# A nanobody against a putative flavodoxin, step by step

Target, a putative flavodoxin from Amygdalobacter (possibly one domain of it): MKVSVAYYSETGNTQELADMLTAALQTEGAEVYETAVSDVDSSEFLDSDLLVFATPATGTEEIDQIEMQAFIDDIASQLSGRKVFLCGTFGWGDGEYMQAWQEAMADLGCQFAHEPFTCLESPDDEAEDKLAEIAKELFRSI

Starting nanobody, numbered sequentially along its chain: DVQLQASGGGSVQAGGSLRLSCVASQNVLGSGLPGWYRQVPGSQRERVALIGSKLTLYAGSVEGRFTISRDNAKNSIYLQMNNLKPEDSAVYYCRAYRNGDYWGQGTQVTVSS

All structures and outcomes here were computed rather than measured, so the effects on binding are predictions that no experiment has tested.

## Step 1: S53R and L55I

Together, these CDR2 mutations scored far below the starting design, which remained the reference. Binder S53 had hydrogen-bonded to target D125 and E128, while L55 lay against target A23, A24 and E128. The variant could not be placed reliably on the target, so neither mutation could be singled out.

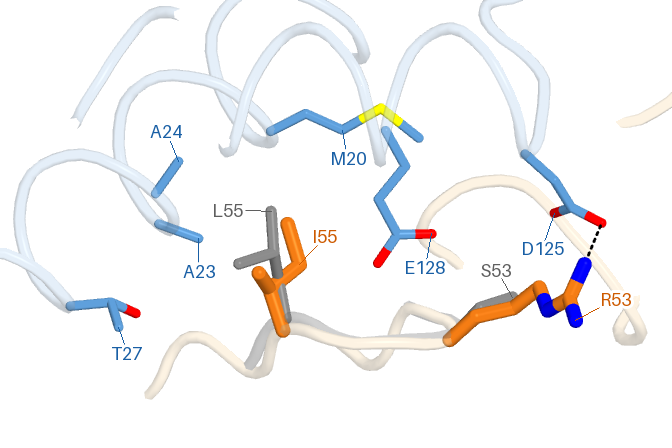
S53R and L55I near target A23, A24, D125 and E128, with old side chains gray, new ones orange and target residues blue. In every panel, a dashed line is a polar contact in that particular model; only those that persist from model to model count as bonds in the text.

## Step 2: G32W and L57R

This pair was predicted to weaken binding sharply and was dropped. In CDR1, G32 had only grazed target E16, M20, P123 and D125; in CDR2, L57 had rested on target D19 and A23. No dependable binding geometry emerged. Tryptophan may have been too bulky, or arginine a poor substitute for leucine's nonpolar surface.

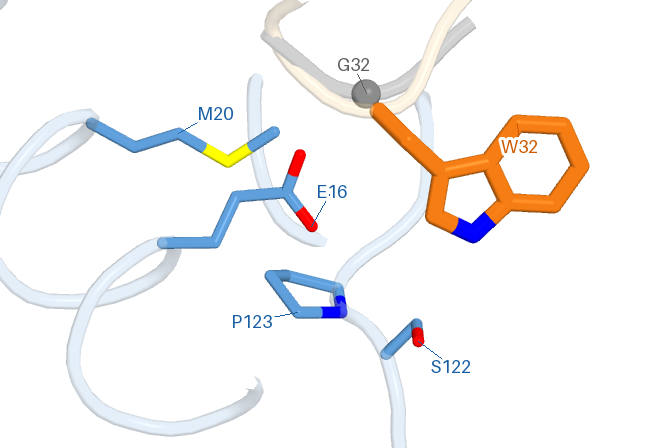
G32W, with the variant overlaid on the earlier pose, near target E16, M20, S122 and P123.

## Step 3: L33F

L33F, in CDR1, scored above the reference and replaced it. Phenylalanine kept leucine's backbone hydrogen bond to target E16 and its contacts with E16, D19 and M20, and also reached A23. The larger ring probably covered this helical surface more fully. Nearby, binder S53 traded its hydrogen bond to target D125 for one to E128.

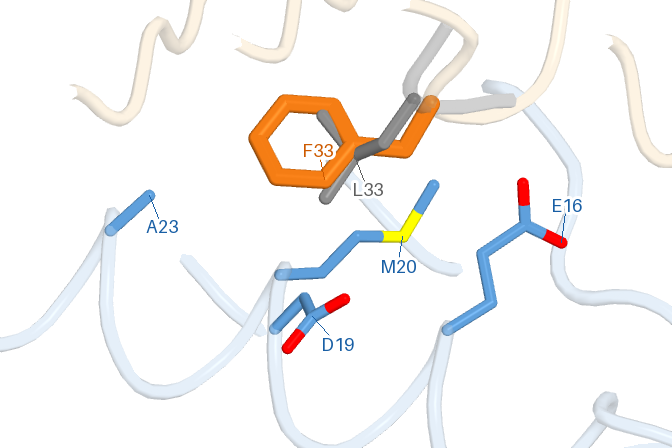
L33F beside target E16, D19, M20 and A23.

## Step 4: L57Y and Y97M

Predicted binding weakened with these mutations, and neither was kept. Binder L57 had touched target D19, T22 and A23, whereas tyrosine met Q26 instead. In CDR3, Y97 had hydrogen-bonded to target T11 and N13; methionine lost those bonds and retained only contact with G12 and E16. Either loss could have contributed.

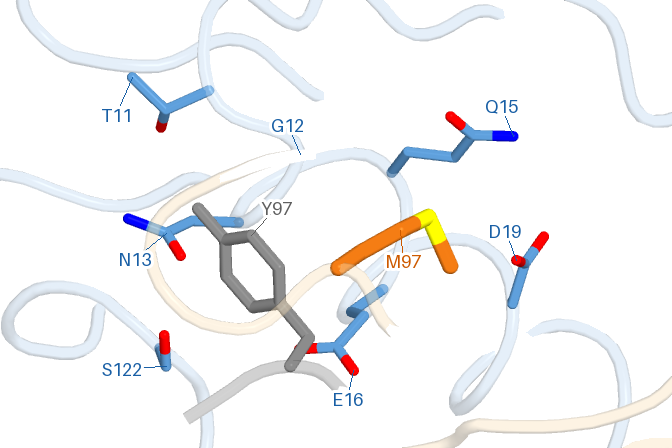
Y97M near target T11, G12, N13, E16 and S122.

## Step 5: G32L

On its own, G32L scored far below the reference. Leucine made no lasting target contact where glycine had skimmed the surface, and binder F33 lost its reach to target A23. As with tryptophan, the position seemed to have little room for a side chain, or to need glycine's backbone flexibility.

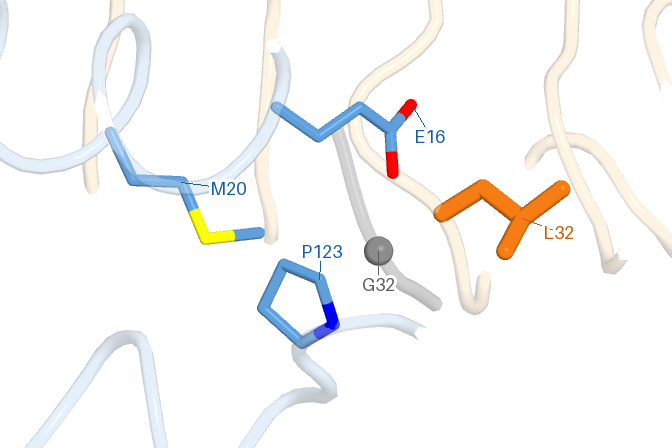
G32L near target E16, M20 and P123.

## Step 6: S53W

S53W left predicted binding essentially unchanged, and serine stayed. Serine had hydrogen-bonded to target E128. Tryptophan preserved the backbone bond there, spread across D125, E128 and D129, and hydrogen-bonded to D129 and the D125 backbone. The contacts did not explain why this broader footprint brought no gain.

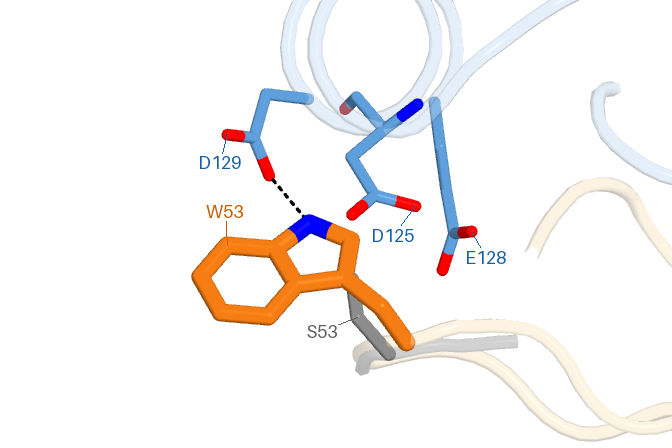
S53W beside target D125, E128 and D129.

## Step 7: S31T and Y97H

These mutations were predicted to strengthen binding, and both entered the reference. In CDR1, S31 had scarcely met target D125, but threonine hydrogen-bonded to it. Histidine at binder position 97 covered less of the target than tyrosine, yet still touched G12 and E16 and hydrogen-bonded to N13 and the T11 backbone. The new bond to D125 may have helped, though neither mutation was tested alone.

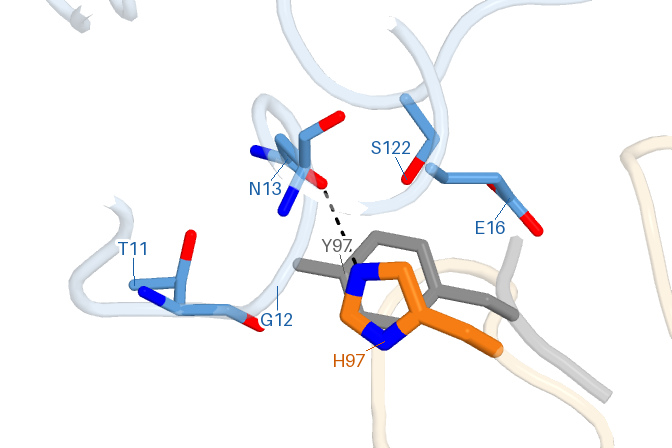
Y97H near target T11, G12, N13, E16 and S122.

## Step 8: T31Q and H97I

The variant with T31Q and H97I scored above the reference and took its place. Where threonine had hydrogen-bonded to target D125, the longer glutamine lay along that residue and bonded to its backbone. Isoleucine gave up histidine's bonds to target T11 and N13, kept contact with G12 and E16, and bonded through its own backbone to S122.

Binder R98 also gained hydrogen bonds to the backbone of target S122 and P123. This suggested that CDR3 had settled against that loop, although the credit could not be divided between the mutations.

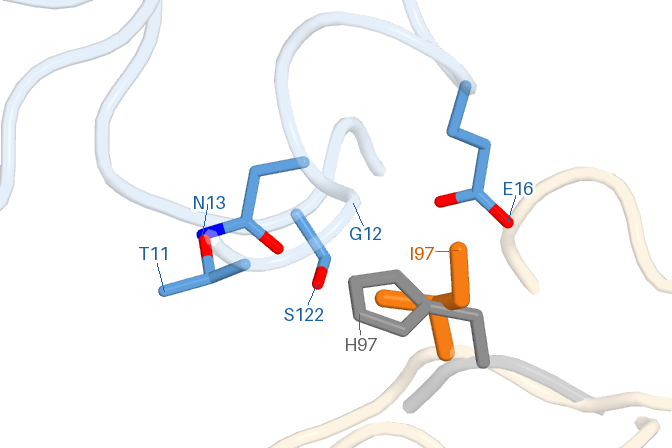
H97I near target T11, G12, N13, E16 and S122.

## Step 9: G52R

A large loss of predicted binding followed G52R in CDR2, and glycine was retained. It had only brushed target E128, and with arginine the complex had no reliable arrangement. A positive charge might seem suited to this acidic neighborhood, but lack of space or a disturbed loop shape may have mattered more.

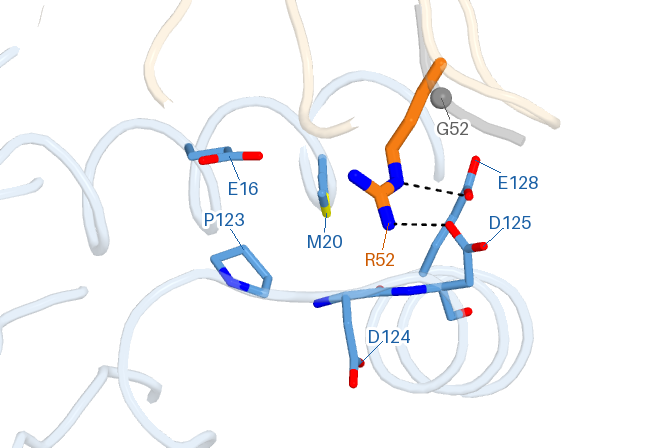
G52R near target P123, D124, D125 and E128.

## Step 10: L55F and R98L

This combination scored below the reference and was set aside. Phenylalanine kept L55's contacts and extended to target T27 and A132. However, leucine in CDR3 lost R98's hydrogen bonds to the target S122 and P123 backbone, and binder Q31 let go of target D125. These polar losses plausibly outweighed the added packing, leaving the effect of L55F alone unknown.

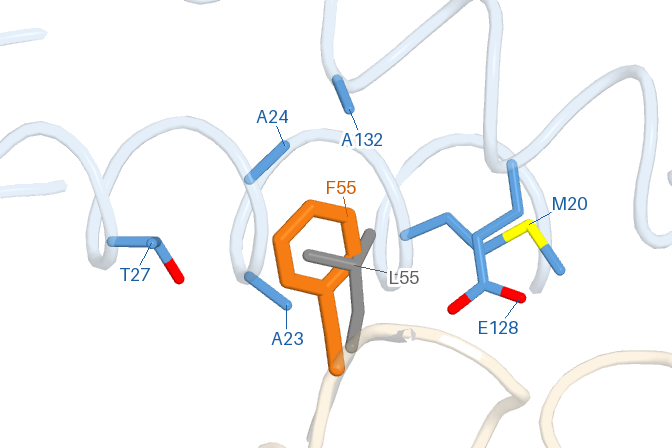
L55F beside target A23, A24, T27, E128 and A132.

## Step 11: F33V and I97F

With F33V and I97F, the design fell far below the reference. The short valine still touched target E16 and M20 but missed D19 and A23. Phenylalanine at binder position 97 added contact with target T11 and N13 but lacked isoleucine's backbone bond to S122. Binder Q31 also left target D125. Reduced helix coverage was a likely contributor, consistent with step 3.

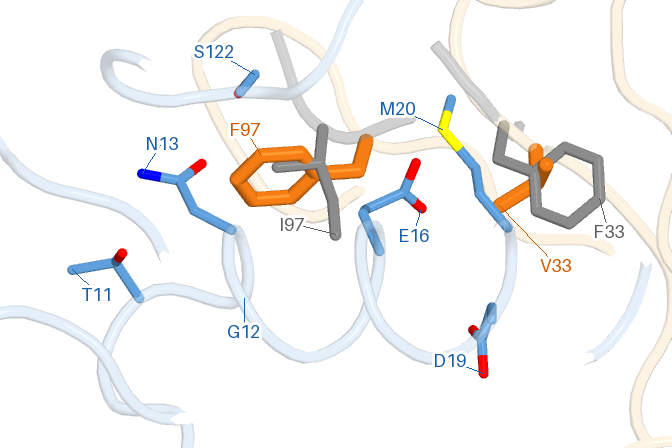
F33V and I97F near target G12, N13, E16, D19, M20 and S122.

## Step 12: L57V

L57V was predicted to weaken binding greatly and was discarded. Leucine had spanned target D19 and A23, while valine reached only A23. Framework residue R47 also stopped nestling against target D19, and binder Q31 lost its hydrogen bond to D125. Since tyrosine had missed D19 too, leucine's shape seemed to matter beyond its nonpolar character.

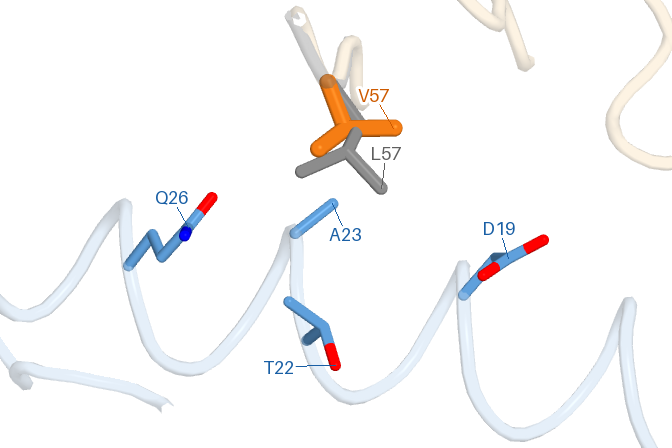
L57V near target D19, T22, A23 and Q26.

## Step 13: F33P and K54R

The two mutations together scored far below the reference. Binder F33 had covered the target helix, and K54 in CDR2 had formed a salt bridge with target D129. The variant's placement was too uncertain to show new contacts. Arginine conserved the charge, so proline, which lacks both an aromatic ring and a backbone NH, was the likelier but unproven cause.

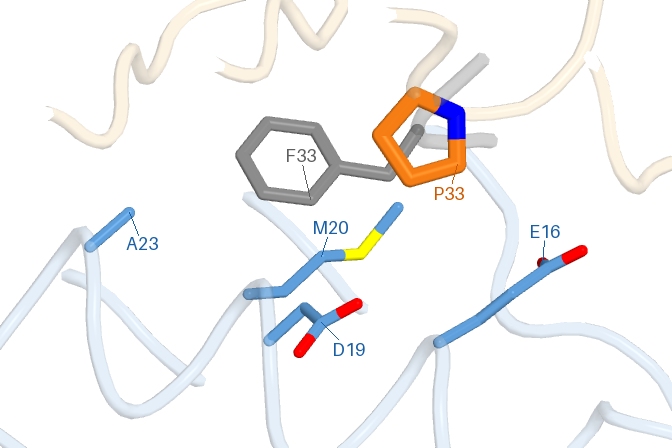
F33P near target E16, D19, M20 and A23.

## Step 14: G52K and I97Q

Predicted binding dropped steeply with G52K and I97Q, leaving the reference unchanged. Binder G52 had lain at the edge of target E128, and I97 against target G12 and E16. No trustworthy complex resulted. Lysine may have repeated arginine's problem from step 9, while glutamine's contribution remained unknown.

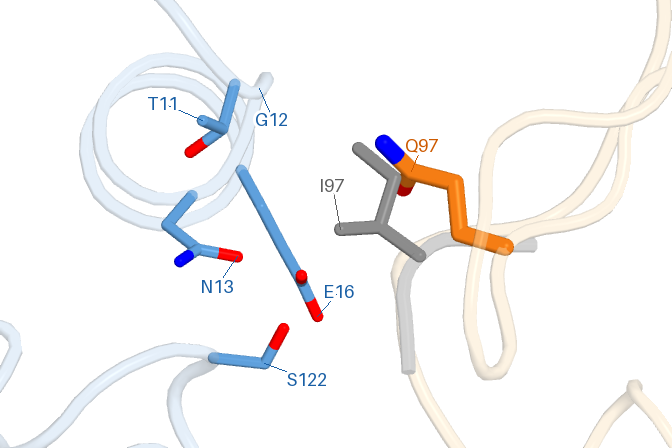
I97Q near target T11, G12, N13, E16 and S122.

## Step 15: G32D and S53M

Far weaker binding was predicted for this pair, which was not kept. Replacing the lightly contacting G32 with aspartate put a negative charge close to target E16. Methionine touched target D125 without serine's hydrogen bond, and binder Q31 lost its hold on D125. Because position 53 had tolerated tryptophan, suspicion fell mainly on position 32, where repulsion may have compounded the loss of glycine.

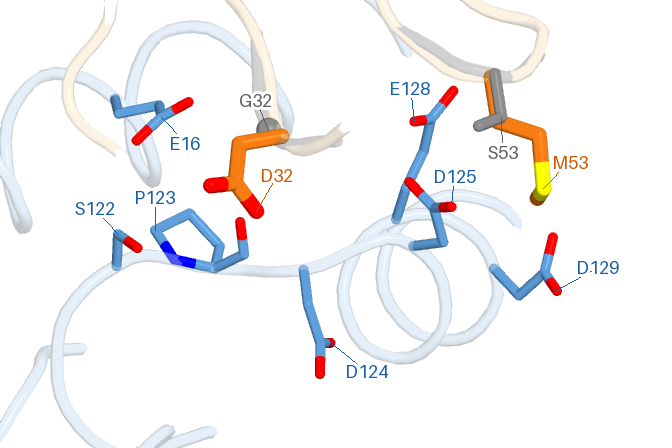
G32D and S53M near target E16, P123, D125, E128 and D129.

## Step 16: F33R and I97L

These mutations scored far below the reference and were dropped. Binder F33's contacts from target E16 to A23, and I97's with G12 and E16, gave way to a complex too uncertain to interpret. Arginine may have been a poor partner for nonpolar M20 and A23 despite the acids nearby, though a cost from I97L could not be excluded.

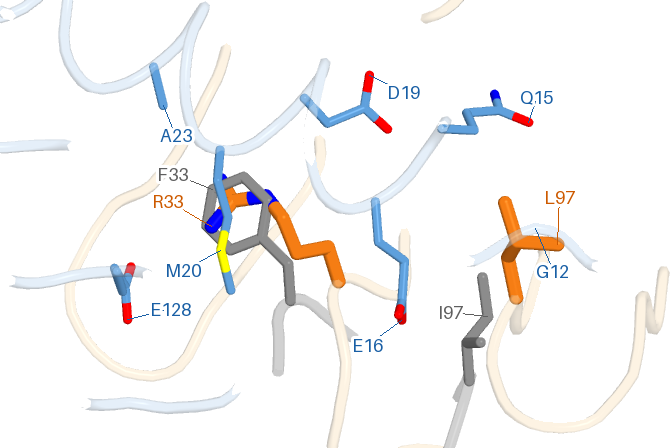
F33R and I97L near target G12, E16, D19, M20 and A23.

## Step 17: L55R

By itself, L55R was predicted to weaken binding severely, so leucine stayed. Arginine retained contact with target A24 but lost A23 and E128, including the backbone hydrogen bond. Binder Q31 and S53 both lost their bonds to target D125. This alanine-lined site appeared to favor a nonpolar side chain, even with a glutamate alongside.

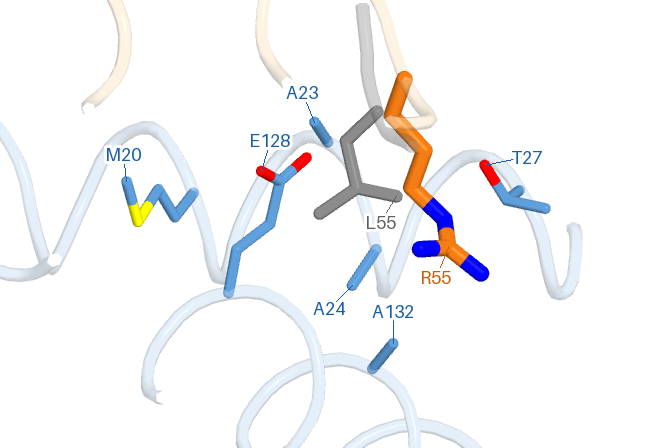
L55R near target M20, A23, A24, T27 and E128.

## Step 18: T56V

T56V, in CDR2, scored about level with the reference and was not adopted. Both side chains made only glancing contact with target A23, so exchanging a hydroxyl for a methyl probably mattered little. Binder I97 picked up contact with target N13 without evident benefit.

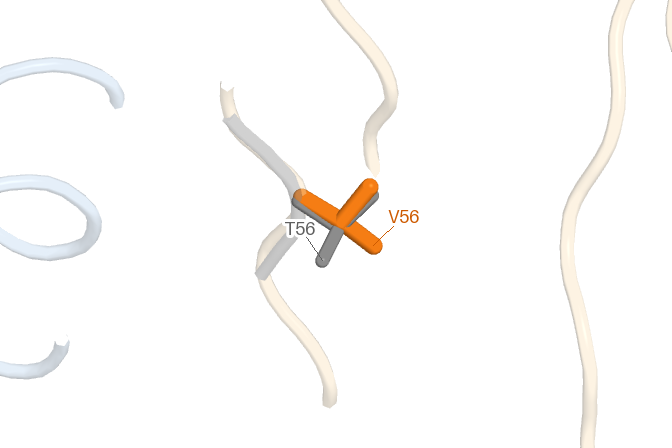
T56V, with no target residue close enough to be drawn.

## The best design and what the predictions favored

The best design came from step 8 and carried S31Q, L33F and Y97I relative to the start. It scored far above the starting nanobody, with a confidently modeled interface.

Final sequence: DVQLQASGGGSVQAGGSLRLSCVASQNVLGQGFPGWYRQVPGSQRERVALIGSKLTLYAGSVEGRFTISRDNAKNSIYLQMNNLKPEDSAVYYCRAIRNGDYWGQGTQVTVSS

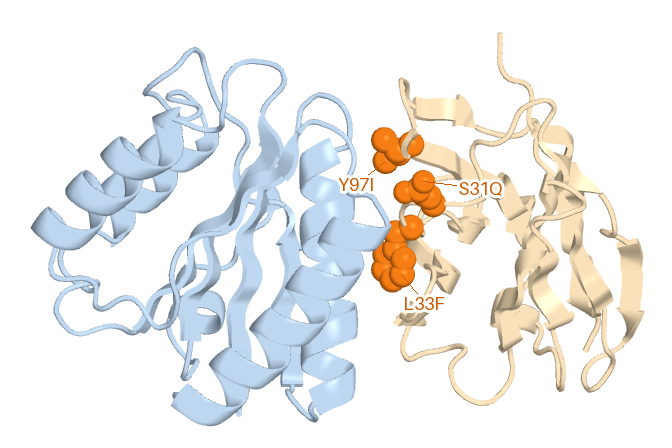
The final complex, with the target pale blue, the binder pale orange and side chains differing from the start as orange spheres.

The predictions favored nonpolar coverage of the target helix from E16 to A24: an aromatic ring at binder position 33, and leucines at 55 and 57. Binder L50 also rested on target D19, and R47 formed salt bridges with D19 and E34, though neither was mutated.

Polar contacts held the region from target S122 to D129. The favored arrangement had hydrogen-bonding side chains at binder positions 31 and 53 facing D125, K54 paired with D129, and R98 bonded to the S122 and P123 backbone. Isoleucine at 97 fitted against G12 and E16, although its benefit, like that of Q31, was never isolated. Tryptophan at 53 and valine at 56 were tolerated without gain.

The predictions argued against replacing binder G32 or G52, shortening the side chains at 33 or 57, or placing a negative charge beside target E16. Although this surface was acidic, every variant that introduced arginine or lysine scored far below its reference, so the models favored close fit and preserved hydrogen bonds over added positive charge.